Target, tropomyosin from Colocasia esculenta (possibly one domain of it): MGQVDMTGEIASLRALLHSAVQDREIARREMEQLRAELAGVRRAQAGASSSRAAVEGSQSDLEDWLESALGRAEEAKAELTESVTELRTATARVAQLQEETEMVAAERDRLRTQVEELTRELALLRTQGPVADQAELTRLRTELVVQ
Starting binder, a 65-residue minibinder: SRDDRKIRLIEAFIEVFDLEDEVLDEIDDVLDDGEDSPEALRRVEDLIEDSRDREQRIYEDALDA

A model of the two together, with the target as the first chain:
Amino acid sequence: MGQVDMTGEIASLRALLHSAVQDREIARREMEQLRAELAGVRRAQAGASSSRAAVEGSQSDLEDWLESALGRAEEAKAELTESVTELRTATARVAQLQEETEMVAAERDRLRTQVEELTRELALLRTQGPVADQAELTRLRTELVVQ
Amino acid sequence: SRDDRKIRLIEAFIEVFDLEDEVLDEIDDVLDDGEDSPEALRRVEDLIEDSRDREQRIYEDALDA
Repeated sequence: MGQVDMTGEIASLRALLHSAVQDREIARREMEQLRAELAGVRRAQAGASSSRAAVEGSQSDLEDWLESALGRAEEAKAELTESVTELRTATARVAQLQEETEMVAAERDRLRTQVEELTRELALLRTQGPVADQAELTRLRTELVVQ
Repeated sequence: SRDDRKIRLIEAFIEVFDLEDEVLDEIDDVLDDGEDSPEALRRVEDLIEDSRDREQRIYEDALDA
């Protein structure tokens, strides 16, 4: 009962993992789309390098796409990074609680051993005490008779 | 050029995403296999820390090129 309940903390960790997996799936679709768009841009650049007029005609569209794509990439990556950061924080908290629980268990075990040792010493003293008391009585009895 | 630099940045973001995607798969595997043991949780922390270092290098390479 004095131990921290790890079940709730572990459940929270798995919930954060599930949330990060959901964020990954959304971001994956966006990154796959960006990767495909980028491949098209690179093909257009290769074709345009063989035609000066095509390069000039597509430059404004390329700049518009680059601004949009950069923002989309940053946003998708930032959301996943935030979810992974929350996961790391939760993992560190669970690890810390486990370490604290181990320390408390070790202290409990040490105290239990100490109680067991004291109990054994008390039992030995009771055994030695009755024998010592009997020897004392025997000695006193002997002294009374010799008178 | 300016356009080339923006393309390199977009490529770096995609590469970092691929790295985080792989790291999440590894974390999922560790937690499924390790059943949330102390050793499994320490491995998860290490995986996340290693990914942060690798991500930083990806950004630095893209910005220096």

Tropomyosin is an actin-binding coiled-coil protein. The site lies on helical stretches of the target, from about Ile10 to Arg42 and from Gln59 to Glu102. Leucines, alanines and other apolar residues alternate there with many charged ones: Arg14, Arg24, Arg28, Arg35, Arg42 and Arg88 are positive, as is Lys77, while Glu63, Glu67 and Glu74 are negative. The binder meets this surface with two helices joined by a short loop. Every structure and every outcome below is computed by a prediction model; none has been tested at the bench.

## Round 1: positions 3, 14 and 36

The mutations are Asp3→Arg/Ile14→Phe/Asp36→Val. In the starting design, Asp3, near the start of helix 1, lies against the target's Leu66 but close to Glu63, a like charge. Ile14, mid-helix, covers the target's Leu34 and Arg35. Asp36, in the loop, touches Ile10, forms a salt bridge with Arg14 and makes a backbone hydrogen bond to Gln98.

The triple mutant scores far above the starting design and becomes the parent sequence. Arg3 now pairs with Glu63 and reaches Leu62; Phe14 adds Met31 and a backbone hydrogen bond to Arg35; Val36 loses the salt bridge but keeps its other contacts. Replacing a charge repulsion with an attraction probably contributes, though the three effects cannot be separated.

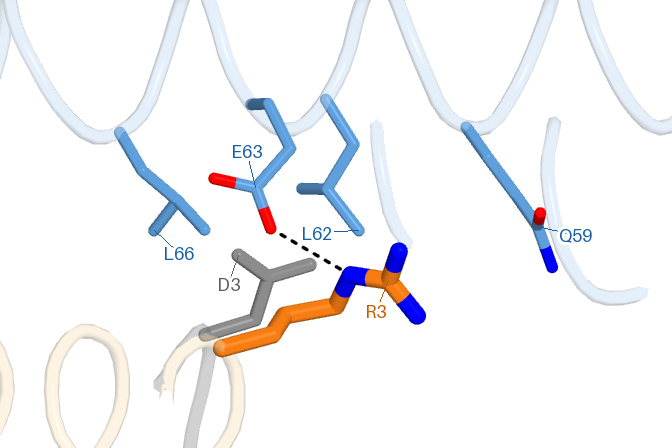
Asp3→Arg on the binder, with the old side chain in gray, the new one in orange and target residues Gln59, Leu62, Glu63 and Leu66 in blue. Here and below, any dashes link polar atoms that lie close in one sampled model; some don't hold up in repeat predictions, and the text doesn't count them.

## Round 2: positions 24, 41 and 59

The mutations are Leu24→Tyr/Leu41→Arg/Tyr59→Leu. Leu24, late in helix 1, rests on the target's Ala20 and Arg24. Leu41, early in helix 2, covers Thr91, Val94 and Ala95. Tyr59, near the end of helix 2, has only a marginal contact with Lys77.

Predicted affinity falls steeply, and the parent sequence stands. The model cannot place this variant reliably, so there are no new contacts to read. A charged arginine in place of Leu41 likely suits the apolar Val94 and Ala95 poorly, but the blame may be shared.

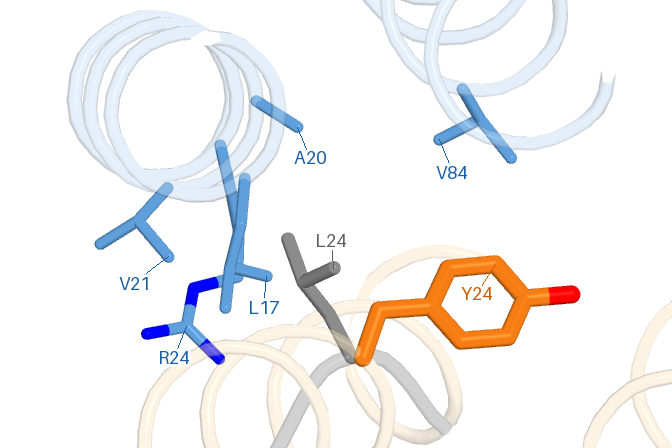
Leu24→Tyr, laid onto the earlier design's pose, with target residues Leu17, Ala20, Val21, Arg24 and Val84.

## Round 3: position 13

The mutation is Phe13→Pro. Phe13 sits mid-helix 1, its ring against the target's Ala73, Glu74 and Lys77.

By the model, this variant is much less likely to bind, and the parent sequence is kept. Its placement on the target is too uncertain to list contacts. Proline removes the aromatic ring and also tends to disrupt helices, so it probably damages both the contact and its scaffold.

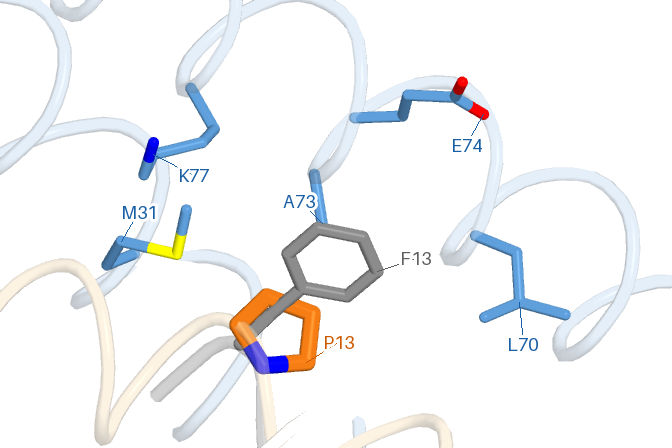
Phe13→Pro, laid onto the earlier design's pose, with target residues Met31, Leu70, Ala73, Glu74 and Lys77.

## Round 4: position 6

The mutation is Lys6→Tyr. In the first turns of helix 1, Lys6 forms a salt bridge with the target's Glu63 and lies along Leu66 and Leu70.

The modelled interface neither improves nor deteriorates appreciably, and the parent sequence stays. Tyr6 still covers Leu66 and Leu70 and adds Glu67, but gives up the salt bridge. Greater aromatic contact may offset the lost charge pairing.

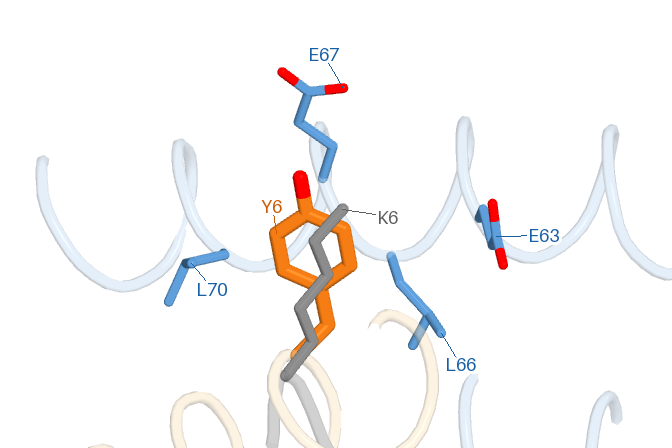
Lys6→Tyr, with target residues Glu63, Leu66, Glu67 and Leu70.

## Round 5: position 51

The mutation is Ser51→Gln. Ser51 is in helix 2 and has no lasting contact with the target.

Even so, the variant scores below the parent sequence, which is retained. Gln51 makes no lasting contact either, so the interface offers no explanation for the loss.

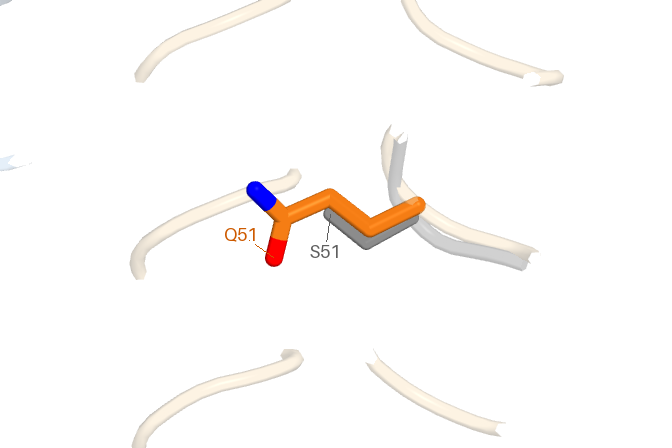
Ser51→Gln, with no target residue close enough to be drawn.

## Round 6: position 41

The mutation is Leu41→Val. In the parent sequence, Leu41 covers the target's Thr91, Val94 and Ala95.

This change is expected to hurt, and the parent sequence remains. Val41 holds on to Thr91 and Ala95 but loses Val94; elsewhere, Lys6 loses Leu70. The shorter side chain probably fills this apolar patch less completely.

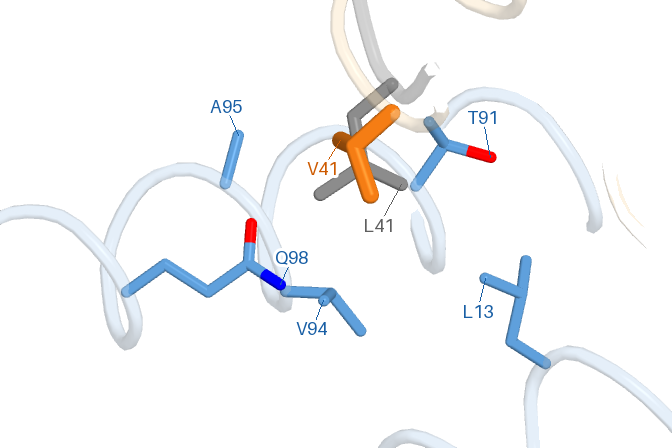
Leu41→Val, with target residues Leu13, Thr91, Val94, Ala95 and Gln98.

## Round 7: positions 9, 14 and 52

The mutations are Leu9→Phe/Phe14→Gly/Arg52→Lys. Leu9, in helix 1, touches the target's Leu70. Phe14 covers Met31, Leu34 and Arg35, with a backbone hydrogen bond to Arg35. Arg52, in helix 2, hydrogen-bonds to Thr85 and the backbone of Thr81, despite the nearby like charge of Arg88.

Predicted affinity drops by a large margin, leaving the parent sequence in place. The binder shifts; Phe9 and Gly14 have no lasting contacts, and Lys52 only grazes Thr81. Glycine has no side chain with which to replace the phenylalanine's contacts, a likely part of the loss, though not an isolated one.

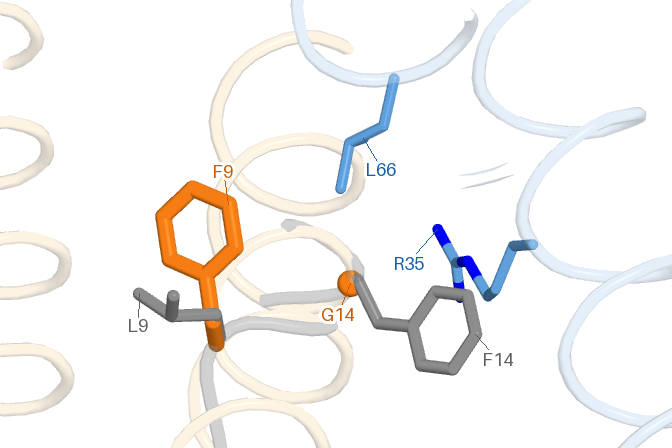
Phe14→Gly and Leu9→Phe, with the old binder laid onto the new pose and target residues Arg35 and Leu66.

## Round 8: position 45

The mutation is Glu45→Arg. Glu45, in helix 2, forms a salt bridge with the target's Arg88.

The variant scores far below the parent sequence, which is carried forward. The binder shifts, and Arg45 ends up against Leu13 instead. Placing a positive charge opposite Arg88 probably turns an attraction into a repulsion.

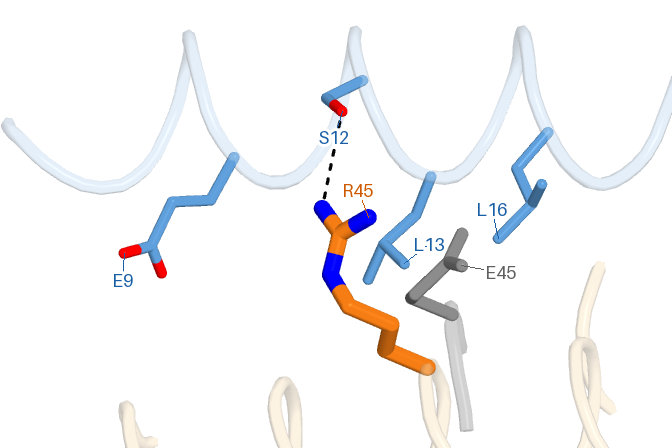
Glu45→Arg, with the old binder laid onto the new pose and target residues Glu9, Ser12, Leu13 and Leu16.

## Round 9: position 44

The mutation is Val44→Leu. Val44, in helix 2, sits against the target's Thr91.

The modelled interface deteriorates badly, so the parent sequence stands. Leu44 still meets Thr91, but its neighbors lose ground: Leu41 leaves Thr91, Ile48 leaves Val84, and Arg52 loses its hydrogen bond to Thr85. The bulkier side chain may crowd this part of the interface.

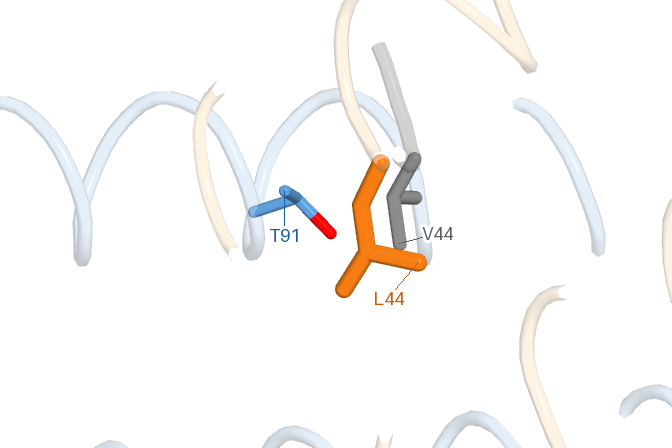
Val44→Leu, with target residue Thr91.

## Round 10: positions 17, 27 and 32

The mutations are Phe17→Leu/Ile27→Met/Asp32→Trp. Phe17, mid-helix 1, nestles among the target's Arg24, Ala27, Arg28, Met31 and Leu80. Ile27 makes slight contact with Leu17 and Leu87. Asp32, at the end of the helix, makes a backbone hydrogen bond to Arg14.

By the model, the triple mutant is far less likely to bind, and the parent sequence remains. No dependable placement emerges. Losing the ring at position 17 is a plausible factor, but this round cannot single it out.

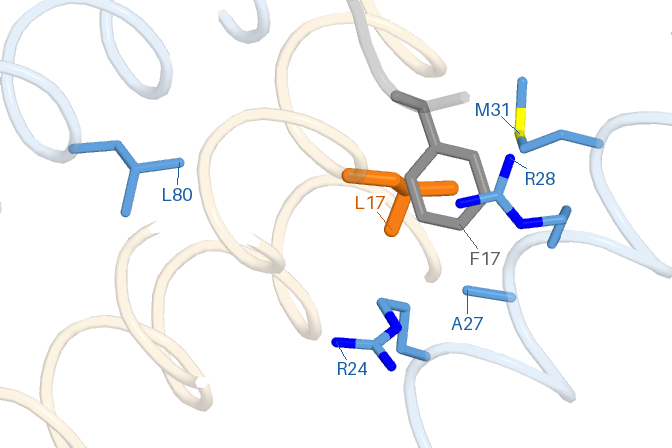
Phe17→Leu, with target residues Arg24, Ala27, Arg28, Met31 and Leu80.

## Round 11: position 17

The mutation is Phe17→Ile, alone. The parent's Phe17 has the same five target neighbors as before.

Predicted affinity again falls sharply, and the parent sequence is kept. The binder adopts a different pose, in which Ile17 touches only Arg24 and Arg28. The smaller, non-aromatic side chain probably cannot fill the space that phenylalanine occupies.

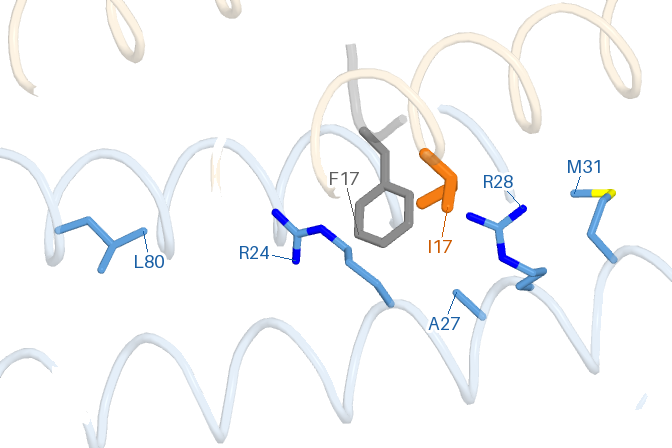
Phe17→Ile, with target residues Arg24, Ala27, Arg28, Met31 and Leu80.

## Round 12: positions 21, 24 and 38

The mutations are Asp21→Gln/Leu24→Glu/Pro38→Thr. Asp21, in helix 1, forms salt bridges with the target's Arg24 and Arg28 and a backbone hydrogen bond to Arg24. Leu24 rests on Ala20 and Arg24, and Pro38, at the start of helix 2, on Gln98.

The combination is expected to hurt severely; the parent sequence does not change. Its pose is too uncertain to interpret. Giving up both the charge at 21 and the apolar side chain at 24 may weaken this region, but the separate contributions are unknown.

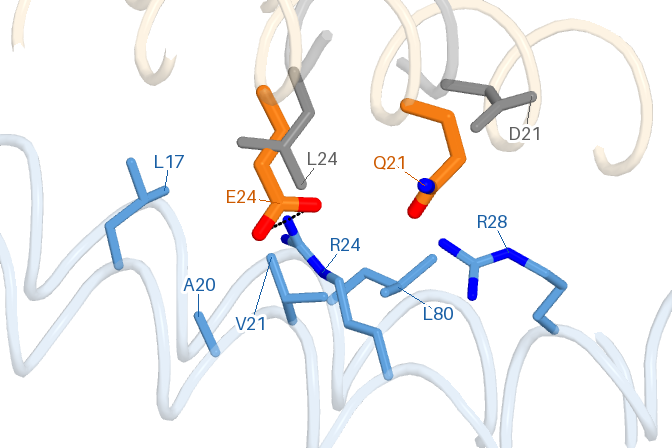
Leu24→Glu and Asp21→Gln, with target residues Leu17, Ala20, Val21, Arg24, Arg28 and Leu80.

## Round 13: position 21

The mutation is Asp21→Ser, alone. Asp21 still has its salt bridges to the target's Arg24 and Arg28.

The variant scores above the parent sequence and replaces it. Ser21 trades the salt bridges for hydrogen bonds to the same two arginines and keeps the backbone hydrogen bond to Arg24. Nearby, Glu20 gains contacts with Thr81, while Lys6 loses Leu70 and Ile7 loses Leu66. Serine's small, polar side chain evidently suits the modelled site, but the contacts do not settle why it outscores aspartate.

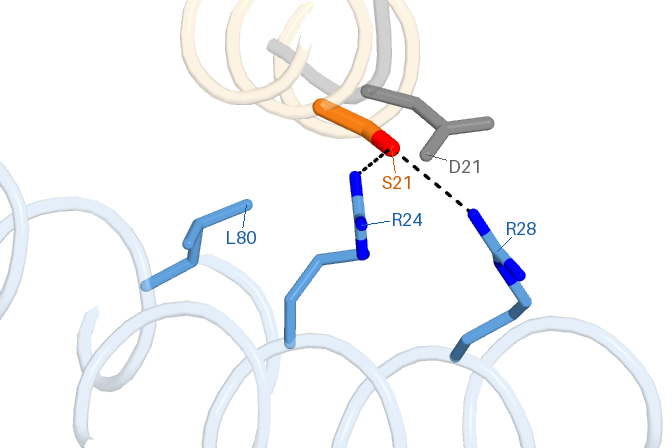
Asp21→Ser, with target residues Arg24, Arg28 and Leu80.

## Round 14: positions 11, 45 and 59

The mutations are Glu11→Tyr/Glu45→Gly/Tyr59→Glu. In the new parent sequence, Glu11, in helix 1, forms a salt bridge with the target's Arg42, Glu45 does so with Arg88, and Tyr59 hydrogen-bonds to Lys77.

The score is essentially level, and the parent sequence is retained. Tyr11 hydrogen-bonds to Arg42 and reaches Leu38, Gly45 has no lasting contact, and Glu59 forms a salt bridge with Lys77. The new contacts at 11 and 59 may compensate for the one lost at 45.

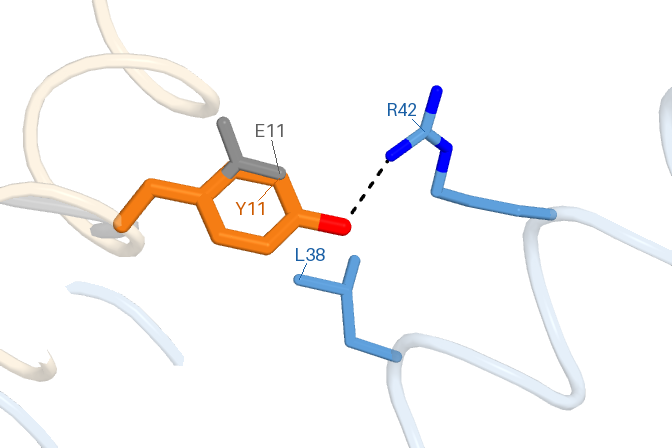
Glu11→Tyr, with target residues Leu38 and Arg42.

## Round 15: positions 7, 14 and 45

The mutations are Ile7→Gln/Phe14→Asn/Glu45→Asp. Ile7, in helix 1, lightly touches the target's Arg42 and Leu66; Phe14 covers Met31, Leu34 and Arg35; Glu45 pairs with Arg88.

The modelled interface deteriorates greatly, so the parent sequence holds. The binder shifts, Asn14 has only faint contacts with Arg35, Leu38 and Arg42, and Ile10 loses Trp65 and Ala69. Asp45 keeps its salt bridge. Swapping a large aromatic residue for a small polar one at 14 is a likely contributor, not a proven one.

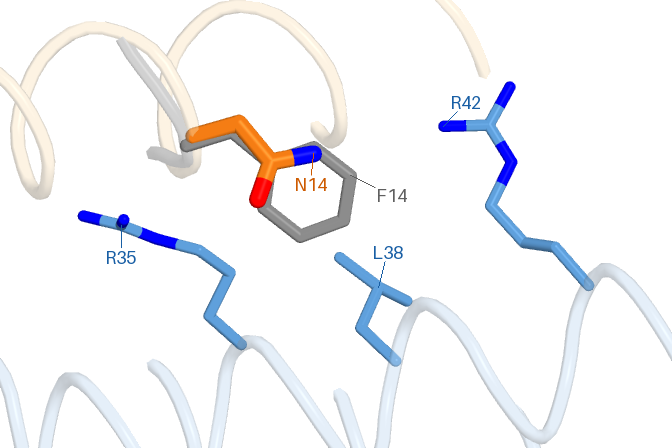
Phe14→Asn, with the old binder laid onto the new pose and target residues Arg35, Leu38 and Arg42.

## Round 16: position 13

The mutation is Phe13→Tyr. Phe13 lies against the target's Leu70, Ala73, Glu74 and Lys77.

Predicted affinity is practically unchanged, and the parent sequence stays. Tyr13 meets the same four residues, probably because the aromatic ring is preserved; the added hydroxyl brings no new contact.

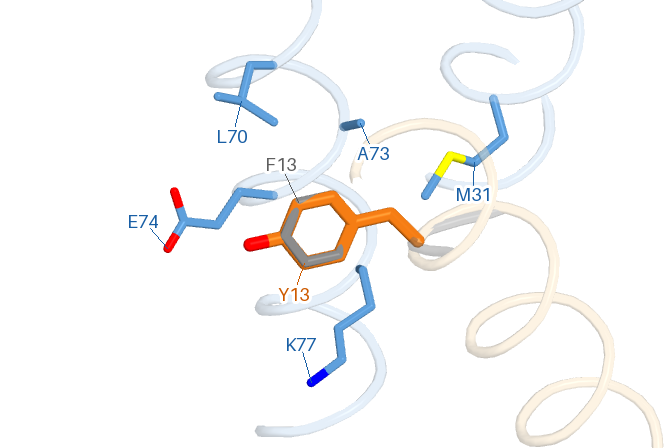
Phe13→Tyr, with target residues Met31, Leu70, Ala73, Glu74 and Lys77.

## The final design and what the site favors

The best design overall is the parent sequence from round 13, which differs from the start by Asp3→Arg, Ile14→Phe, Asp36→Val and Asp21→Ser. It scores far above the starting design.

Final binder: SRRDRKIRLIEAFFEVFDLESEVLDEIDDVLDDGEVSPEALRRVEDLIEDSRDREQRIYEDALDA

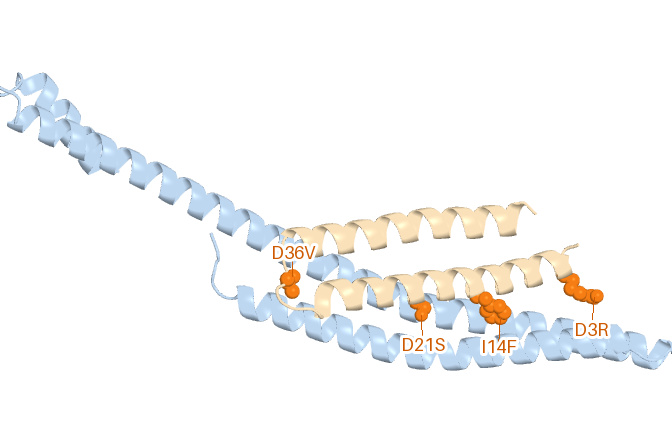
The whole final complex, target pale blue and binder pale orange, with the side chains that differ from the start as orange spheres.

The predictions favor an aromatic, apolar face on helix 1. Position 17 wants phenylalanine: isoleucine alone fails badly, and leucine fails in company. Position 13 accepts phenylalanine or tyrosine, but not proline. Phenylalanine at 14 arrives with a large gain, and glycine and asparagine there appear only in failing combinations, so its importance is likely but not isolated.

On helix 2, shape matters. Leucine is favored over valine at 41, yet valine over leucine at 44, so neither a shorter nor a longer side chain is a safe default. Position 24 probably prefers to stay leucine, though its replacements were tested only in groups.

Charge should complement the target. Arginine at 3 suits Glu63, within an improving group. At 45, facing Arg88, arginine should be avoided; glutamate is a sound choice but perhaps not essential, since glycine appears in a combination that holds level. Near Arg24 and Arg28, serine at 21 is preferred to aspartate, so a full negative charge is not always best. Position 6 tolerates lysine or tyrosine. Finally, residues off the interface still deserve care: glutamine at 51 lowers the score without touching the target.